Our starting design is a 120-residue nanobody set against a bacterial peptidylprolyl isomerase, an enzyme that speeds cis–trans interconversion of the peptide bonds preceding proline.

The target: MRASHILLEHKMKWPPSKQRHHRSQDDAERTMLEVRSRIVDGESFSDLAQTYSDCSSRSDGGDLGRFSHGQMVRKFSDAAFALEVGELSNLVHTEFGVHLILRTE

The starting nanobody: QVQLQESGGGLVQPGGSLRLSCTASESIDNLTIIGWYRQISGKERELVARIVIILKIYDYSDSVKGRFTITRDNTKNTVYLQMNSLKRGDTAVYYCNAQRYYDDDDEDIWGQGTQVTVSS

Structure prediction before any mutation:
Amino acid sequence: MRASHILLEHKMKWPPSKQRHHRSQDDAERTMLEVRSRIVDGESFSDLAQTYSDCSSRSDGGDLGRFSHGQMVRKFSDAAFALEVGELSNLVHTEFGVHLILRTE
Amino acid sequence: QVQLQESGGGLVQPGGSLRLSCTASESIDNLTIIGWYRQISGKERELVARIVIILKIYDYSDSVKGRFTITRDNTKNTVYLQMNSLKRGDTAVYYCNAQRYYDDDDEDIWGQGTQVTVSS
């Protein structure tokens, strides 16, 4: 399959004295829900990936290229392979943050 | 099963630099995650840096951010850990780790480790 994603990173909970909070999980989820709504309303996934994504794939509009089930992080893979071609996922959580996934092939 | 071979460890002075190499027996593009862990004497193994291959995520522990850089060379099936501004607290055995996922089972593969010693 081929998919694109937008990633919003957040820090896992840590002992408070050792944490450097860039973004809370709640803030990442709220922001991603807004981004998802804008995509559903017709804004470009690629443009929003370039604006919002914390992943280096942002420069390619979020494109990850082709991958098989066994090459991908399990939570991401399970969500991605459940999509039809052209379908946009709900919020998908991994240990790296919150993702939106668009299946392109 | 994927096999990993580390090299590049050694003795270095504080403030110095060192580059570790990890060569995989298969294409790195077939892996889910590849990276480096370390074990400081008397402590549990901890993450240093890793690449989540398809997601293109480069993940670093807070203790090494800005000092260490993980890179890859697909033509050599090799990942590197560039270690700059080394401190005595970086003294550890450094292990290469690779993960590959299957439908029924996951692989978690470790190299034998390479010693890094930071001492004046």
């Amino acid at each position: 399959m081929r998919a694109s994603h937008i990633l919003l990173e957040h820090k896992m909970k840590w002992p408070p004295s050792k944490q450097r909070h860039h973004r809370s999980q709640d803030d990442a989820e709220r922001t991603m829900l807004e981004v998802r709504s804008r995509i559903v309303d017709g804004e470009s996934f690629s443009d929003l990936a370039q604006t919002y994504s914390d992943c280096s794939s942002r420069s390619d509009g979020g494109d990850l290229g082709r991958f098989s089930h066994g090459q991908m992080v399990r939570k991401f893979s399970d969500a991605a392979f459940a999509l039809e071609v052209g379908e946009l996922s709900n919020l998908v959580h991994t240990e790296f943050g919150v993702h939106l996934i668009l299946r392109t092939e | 099963q994927v096999q990993l071979q580390e090299s590049g460890g050694g003795l270095v002075q504080p403030g110095g630099s060192l580059r570790l190499s990890c060569t995989a027996s298969e294409s790195i593009d077939n892996l889910t995650i590849i990276g480096w862990y370390r074990q400081i004497s008397g402590k549990e193994r901890e993450l240093v840096a890793r690449i989540v291959i398809i997601l293109k995520i480069y993940d670093y522990s807070d203790s090494v951010k800005g000092r260490f850089t993980i890179t890859r060379d697909n033509t050599k099936n090799t990942v590197y850990l560039q270690m700059n501004s080394l401190k005595r607290g970086d003294t550890a055995v450094y292990y290469c780790n690779a993960q590959r996922y299957y439908d029924d089972d996951d692989e978690d593969i470790w190299g034998q480790g390479t010693q890094v010693t930071v001492s004046s």

All structures and binding effects here are computed predictions; nothing has been measured at the bench. Residues are numbered sequentially along each chain, without antibody numbering conventions.

The nanobody's CDR2 loop lays Val52, Ile54, Leu55 and Ile57 across a largely hydrophobic patch formed by the target's Leu7, Phe67, Met72, Val73, Phe76 and Phe96. Beside them, Arg50 makes a salt bridge with the target's Glu95. Thr32 in CDR1 rests against the target's Met72 and Val73, while CDR3 reaches its His69, Val73 and Arg74.

Each mutant changes the nanobody and is compared with the working design, the best so far.

## Mutant 1

Asn30Tyr + Arg50His + Leu55Trp is expected to hurt binding badly. No reliable pose emerges, so we must reason from the old contacts. Histidine is poorly suited to replace Arg50's salt bridge, and tryptophan may be too bulky for Leu55's place among the target's Met72, Val73, Phe76 and Phe96.

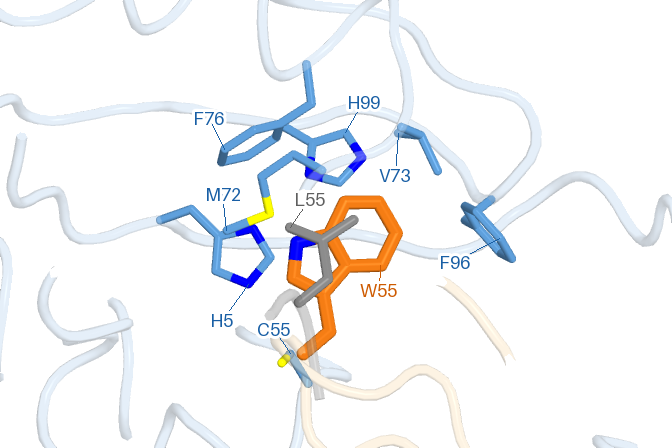
Leu55Trp near the target's Met72, Val73, Phe76 and Phe96, with the old side chain gray, the new one orange and target residues blue. These views use one predicted model apiece and draw its polar contacts as dashes; only those that persist from model to model count as bonds in the text.

## Mutant 2

Thr32Asp + Leu55Lys + Asp59Val gives a far lower predicted affinity. The complex cannot be modelled with confidence. Positions 32 and 55 both face the target's Met72 and Val73, and burying charges against such nonpolar side chains is probably costly.

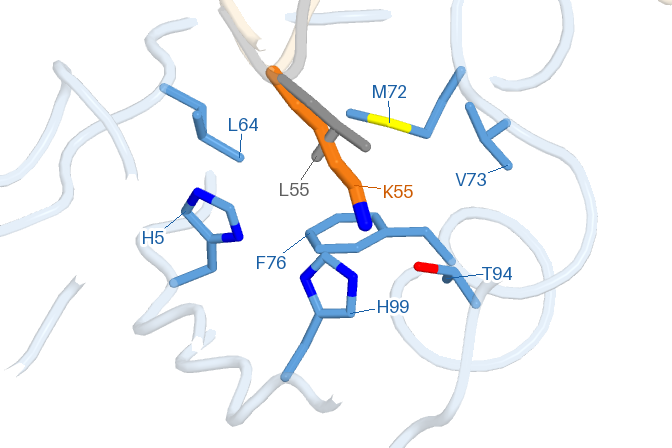
Leu55Lys, laid onto the earlier design's pose, near the target's Met72, Val73 and Phe76.

## Mutant 3

With Thr32Ser + Arg50Leu + Asp59Phe, we expect a weaker binder. Its placement is uncertain. Serine lacks threonine's methyl group, offering less to the target's Met72 and Val73, and leucine cannot pair with its Glu95. Either loss could contribute.

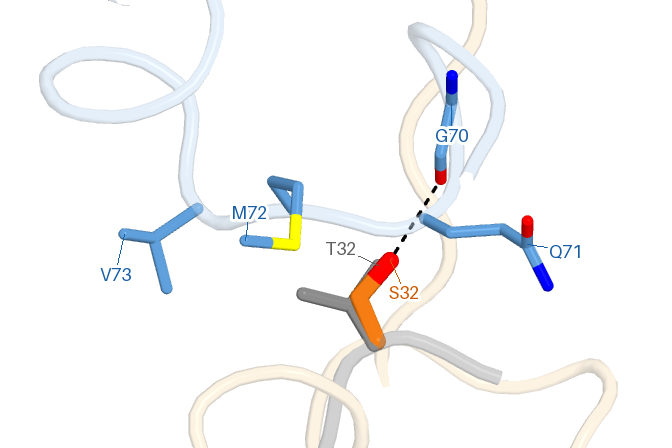
Thr32Ser beside the target's Gln71, Met72 and Val73.

## Mutant 4

Asn30Phe + Arg50Phe + Tyr101Ser + Asp103Tyr is expected to hurt. There is no dependable pose to inspect. The mutations remove Arg50's charge, the ring that touched the target's Val73, and the aspartate that hydrogen-bonded to its His69, so we cannot single out a cause.

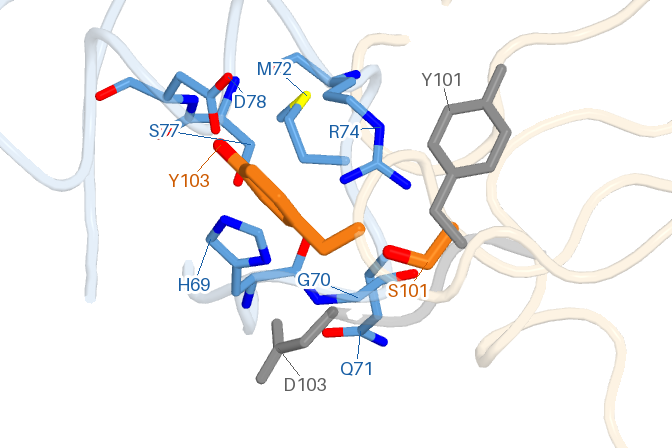
Asp103Tyr and Tyr101Ser, laid onto the earlier design's pose, near the target's His69, Gly70 and Arg74.

## Mutant 5

Predicted affinity falls steeply with Thr32Val + Lys56Ser + Tyr101Ser. The binding mode is unresolved. Valine preserves threonine's shape, whereas the serines replace much larger side chains. Since Lys56 bonded to the target's Ser56 through backbone, the old contacts offer only a partial explanation.

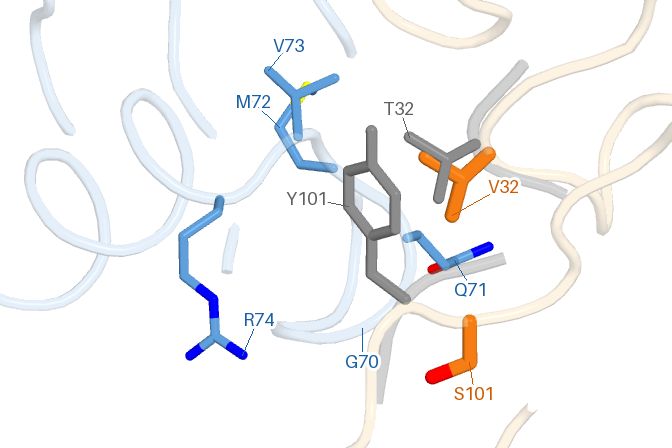
Thr32Val and Tyr101Ser near the target's Met72, Val73 and Arg74.

## Mutant 6

Arg50Asn + Val52Leu + Ile57Thr is expected to be a weaker binder. It finds no convincing pose. All three original residues touched the target's Phe96, and Ile57 also met its Leu7. Changing their size and polarity plausibly spoils that fit, while the salt bridging charge goes too.

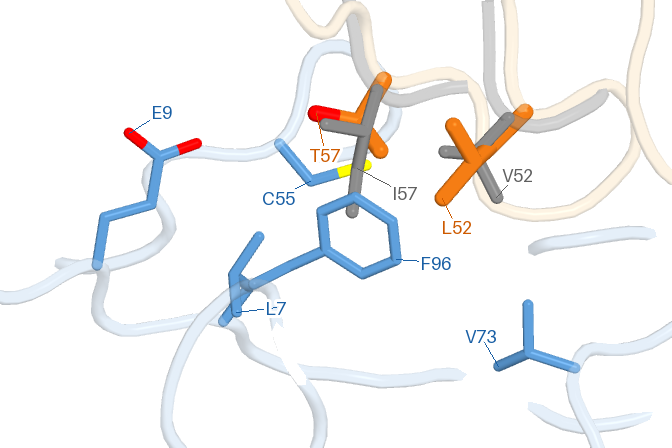
Ile57Thr and Val52Leu near the target's Leu7, Val73 and Phe96.

## Mutant 7

For Ile54Glu + Tyr101Phe, predicted affinity is much lower. We have no trustworthy complex. Ile54 lay against the target's Phe67, Gln71 and Met72, where a long, charged glutamate may fit poorly, though the loss of Tyr101's hydroxyl could also matter.

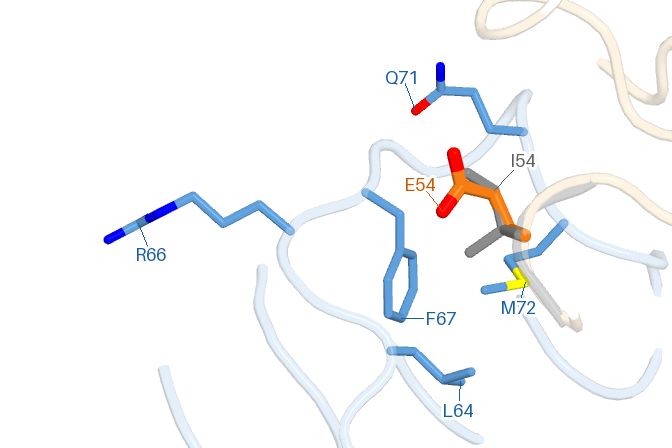
Ile54Glu beside the target's Phe67, Gln71 and Met72.

## Mutant 8

Val52Ala + Ile54Asn is expected to help, and becomes the working design. Ala52 still touches the target's Phe96. Asn54 gives up the target's Phe67 but stays against Gln71 and Met72, adding a hydrogen bond to the Gln71 backbone. Elsewhere, the nanobody's Asp59 settles against Phe96, and its Asp29 loses a bond to Gln71. Smaller side chains may let CDR2 seat better, although we cannot divide the credit.

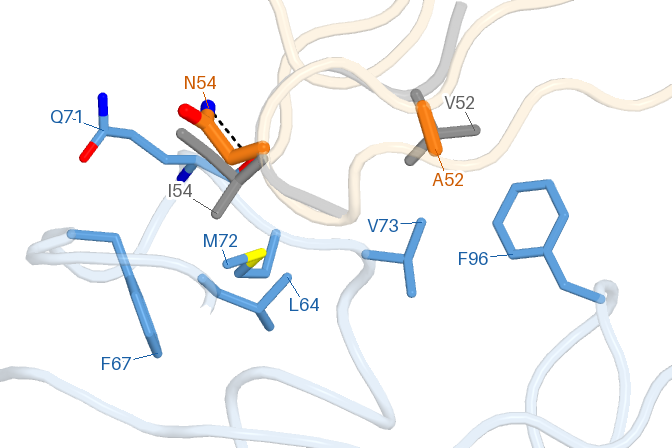
Ile54Asn and Val52Ala near the target's Gln71, Met72 and Phe96.

## Mutant 9

Arg50Leu + Asp106Ile lowers predicted affinity. Leu50 keeps contact with the target's Phe96 but cannot make the Glu95 salt bridge, and Ile106 lets go of its Arg74. The nanobody's Asp59 also leaves Phe96. Hydrophobic contact alone seems a poor substitute for the charge pairing.

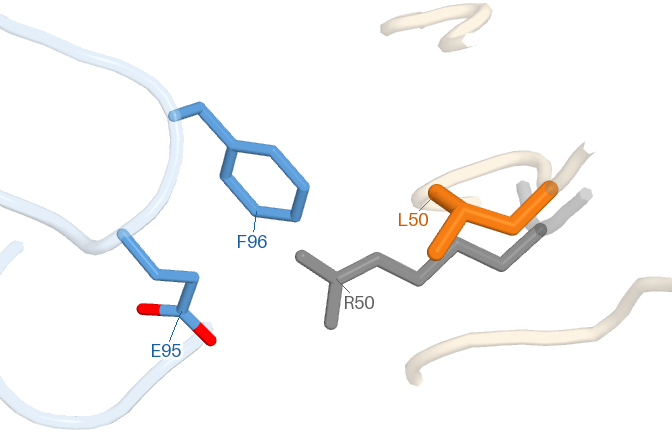
Arg50Leu beside the target's Glu95 and Phe96.

## Mutant 10

Thr32Val + Tyr102Val + Asp103Gly is expected to be a stronger binder, so we carry it forward. Val32 loses threonine's hydrogen bond to the target's Gly70 backbone, but offers a wholly nonpolar side chain to Met72 and Val73.

CDR3 rearranges, too. Val102 leaves the interface and Gly103 only grazes the target's Arg74, while Asp104 gains a backbone hydrogen bond to that arginine. Tyr101 shifts from the target's Val73 onto Gly70 and Arg74. Either region could supply the gain. Thr32Val also appeared in mutant 5, so its company evidently matters.

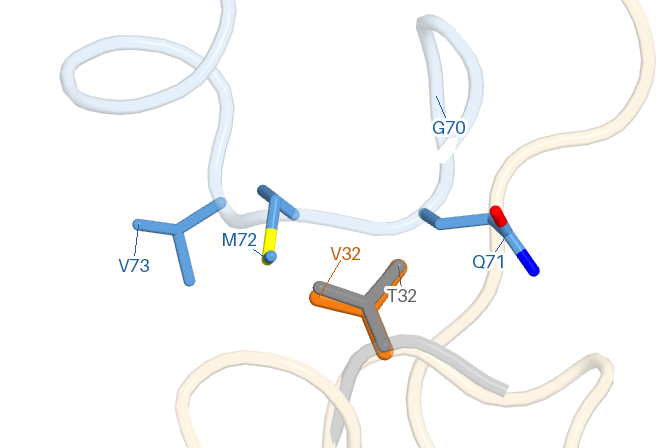
Thr32Val beside the target's Gly70, Met72 and Val73.

## Mutant 11

Ile33Met + Arg50Tyr + Leu55Phe + Ile57Val is expected to hurt severely. No credible pose is found. Ile33 touched the target's Val73, and the other three surrounded its Phe96. Reshaping so much of the hydrophobic contact, while removing a charge, probably disrupts the fit.

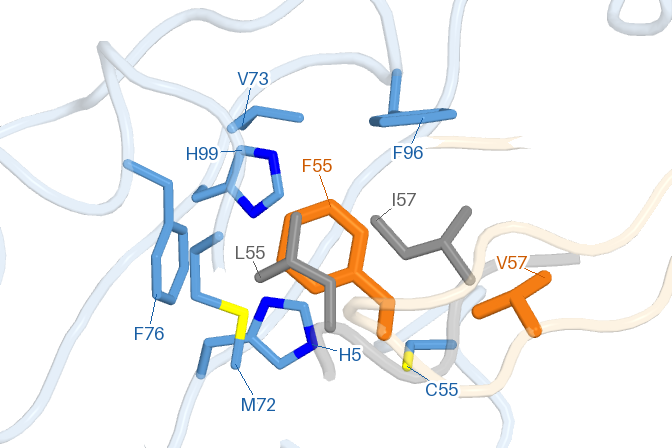
Leu55Phe and Ile57Val near the target's His5, Met72, Phe76 and Phe96.

## Mutant 12

Tyr101Ser + Asp104Ser + Asp106Asn yields a weaker predicted binder. Ser101 still touches the target's Gly70, but loses tyrosine's packing and hydrogen bond with Arg74. Ser104 keeps the backbone bond, while Asn106 merely brushes the arginine that Asp106 paired with. Stripping both a ring and negative charge from around Arg74 likely loosens CDR3.

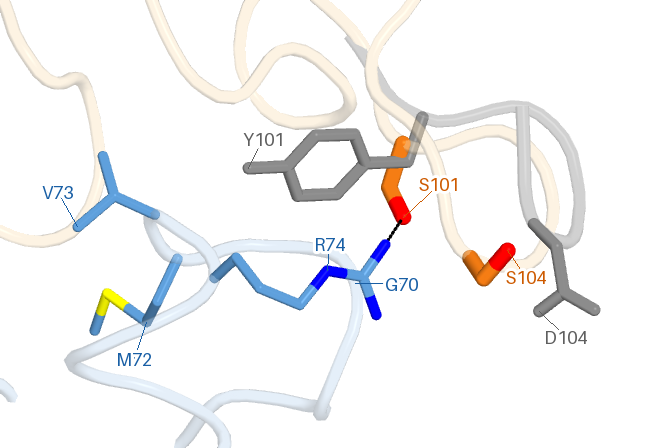
Tyr101Ser and Asp104Ser near the target's Gly70 and Arg74.

## Mutant 13

Predicted affinity is lower with Arg50Asn + Asp104Glu. The short, neutral Asn50 holds neither Glu95 nor Phe96 on the target, and the nanobody's Lys56 loses a bond between its backbone and that of the target's Ser56. Glu104 retains both its charge and its backbone bond to Arg74, which makes position 50 the likelier cause.

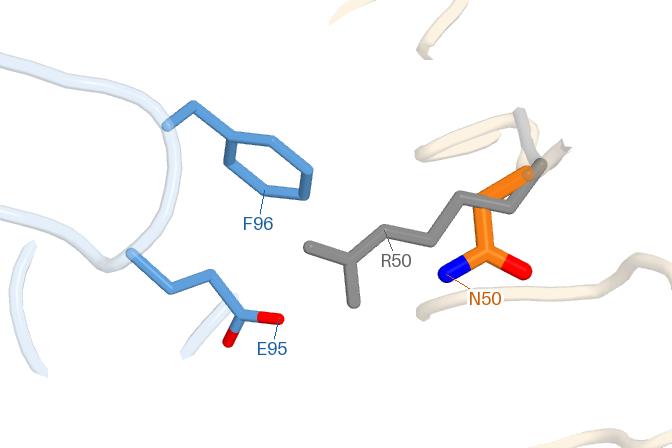
Arg50Asn near the target's Glu95 and Phe96.

## Mutant 14

Val32Ala + Asp59Arg + Gly103Arg + Asp104Gly is expected to be a far weaker binder. Arg59 does gain a salt bridge to the target's Glu9 and a hydrogen bond to its Phe96 backbone. But Ala32 no longer reaches Val73, and neither Arg103 nor Gly104 holds the target. The nanobody's Arg50 and Lys56 also slip off the target's Phe96 and Leu64, respectively. These scattered losses apparently outweigh the new bonds.

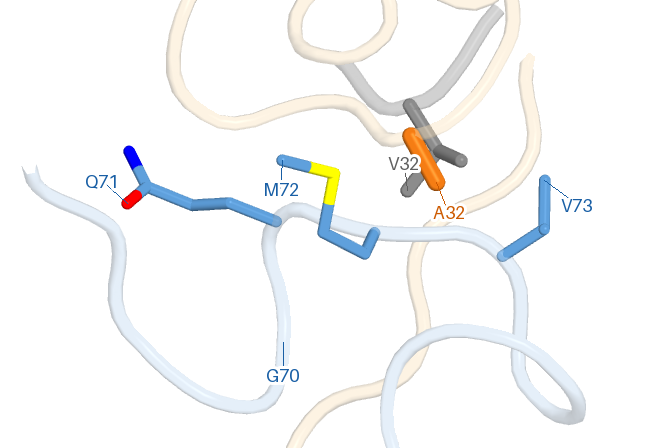
Val32Ala beside the target's Met72 and Val73.

## Mutant 15

We expect Ala52Val + Tyr101Phe + Asp104Arg to hurt. Val52 still meets the target's Phe96. Phe101 lies against its Gly70, Val73 and Arg74, but lacks tyrosine's hydrogen bond to the Arg74 backbone. Arg104 keeps its own backbone bond, yet brings positive charge near that arginine, which may be unfavorable. CDR2 also loses contacts with the target's Ser56, although Asp59 gains a salt bridge to its Lys13.

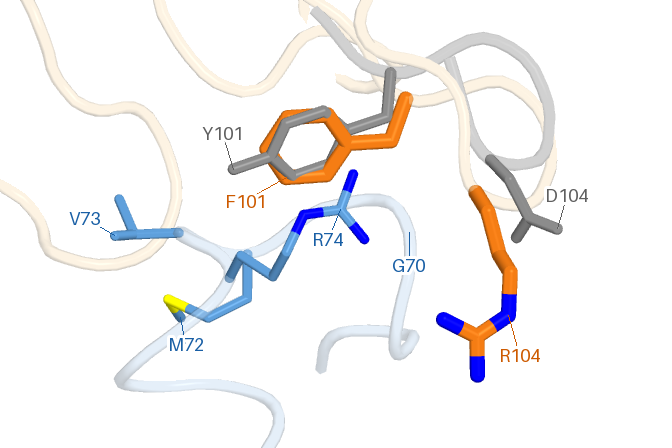
Tyr101Phe and Asp104Arg near the target's Gly70, Val73 and Arg74.

## Mutant 16

Arg50Tyr + Leu55Phe + Asp104Asn brings a large drop in predicted affinity. Phe55 reaches further than leucine, adding the target's His5, Leu64 and His99, but the whole pose shifts. Tyr50 trades the Glu95 salt bridge for contact with Pro15, Asn104 scarcely reaches Arg74, and Lys56 loses its hold on the target's Ser56 and Leu64. The larger rings may force a poorer seating, despite the added contacts.

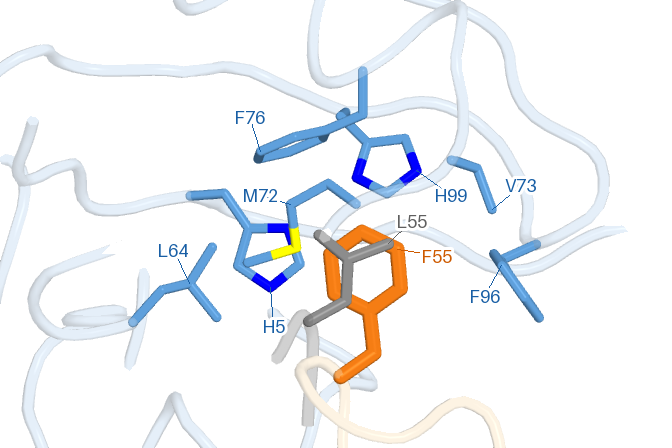
Leu55Phe among the target's His5, Leu64, Met72, Phe76, Phe96 and His99.

## Mutant 17

Arg50Asn + Leu55Asn + Tyr101Phe is expected to bind much more weakly. Its pose remains undetermined. Asparagine is close to leucine in size, but its polar amide is probably ill suited to the target's Met72, Phe76 and Phe96. The groups that bonded to its Glu95 and Arg74 backbone are gone as well.

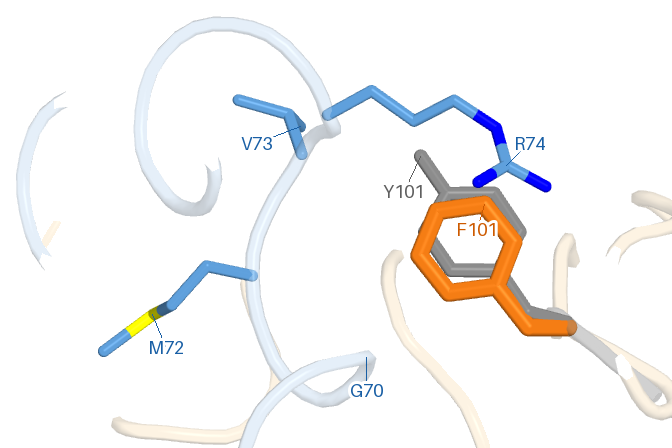
Tyr101Phe, laid onto the earlier design's pose, near the target's Gly70 and Arg74.

## Mutant 18

With Asp29Ser + Tyr58Glu + Gln99Arg + Asp106Glu, predicted affinity is higher, and this becomes the working design. Ser29 restores a backbone hydrogen bond to the target's Gln71. Position 99, previously without a steady partner, now forms a salt bridge with the target's Glu95, joining Arg50.

There are costs: Glu58 leaves the target's Ser56 and only skims Glu9, Glu106 drops the Arg74 salt bridge, and Lys56 loses its bond to the Ser56 backbone. The added charge pairing is a plausible source of the gain, though no mutant isolates it.

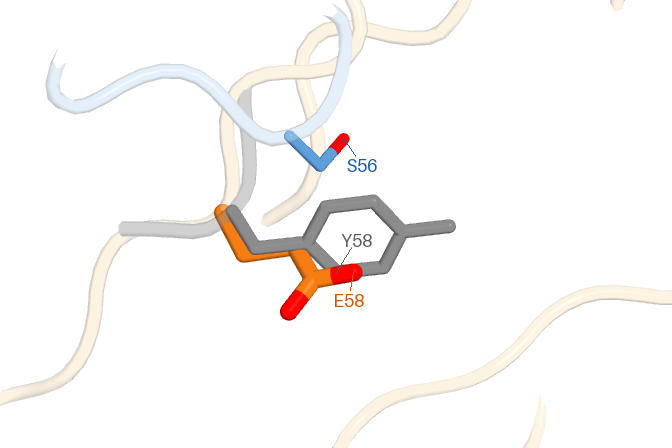
Tyr58Glu beside the target's Ser56.

## Mutant 19

Ser29Thr + Asn54Asp leaves predicted affinity essentially unchanged, and the working design stays. Both positions lose their hydrogen bonds to the target's Gln71, though Asp54 remains against Gln71 and Met72. Those bonds therefore look dispensable, and compactness may matter more at position 54 than charge.

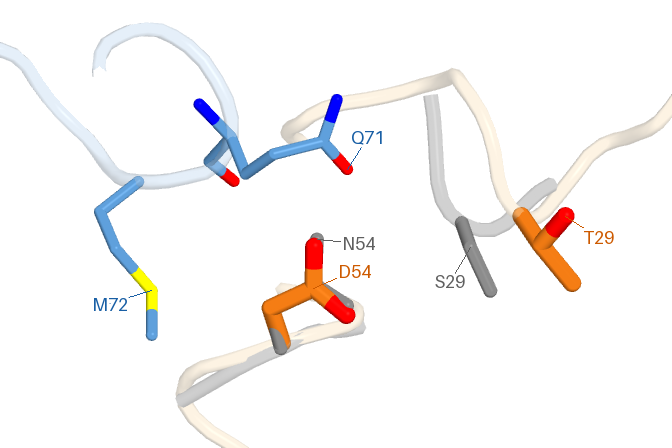
Asn54Asp and Ser29Thr near the target's Gln71 and Met72.

## The resulting design

The best design overall is mutant 18, carrying Asp29Ser + Thr32Val + Val52Ala + Ile54Asn + Tyr58Glu + Gln99Arg + Tyr102Val + Asp103Gly + Asp106Glu. Its interface is confidently modelled, and its predicted affinity is far higher than at the start.

Its sequence: QVQLQESGGGLVQPGGSLRLSCTASESISNLVIIGWYRQISGKERELVARIAINLKIEDYSDSVKGRFTITRDNTKNTVYLQMNSLKRGDTAVYYCNARRYVGDDEEDIWGQGTQVTVSS

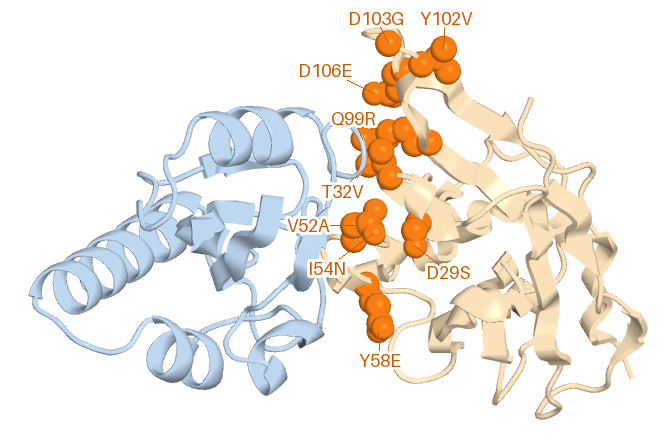
The whole final complex, with the target pale blue, the nanobody pale orange and side chains that differ from the start shown as orange spheres.

So what does this target want? Mutations always came in groups, so we are reading patterns. The predictions favor moderately sized aliphatic side chains over the hydrophobic patch: Leu55 against the target's Met72, Phe76 and Phe96, Ile57 against its Leu7 and Phe96, and Val32 and Ile33 against its Val73. Compact residues fit alongside, with alanine at 52 and asparagine or aspartate at 54.

Around the patch, the predictions favor complementary charge. The nanobody's Arg50 and Arg99 pair with the target's Glu95. At the target's Arg74, Tyr101 supplies a ring and a hydrogen bond, while Asp104 makes a backbone bond and, in the final design, a salt bridge.

They disfavor replacing Arg50, putting an aromatic, polar or charged residue at 55, and stripping Tyr101 or Asp104 from CDR3. Every mutant that does so is expected to be a weaker binder, even when it gains contacts elsewhere.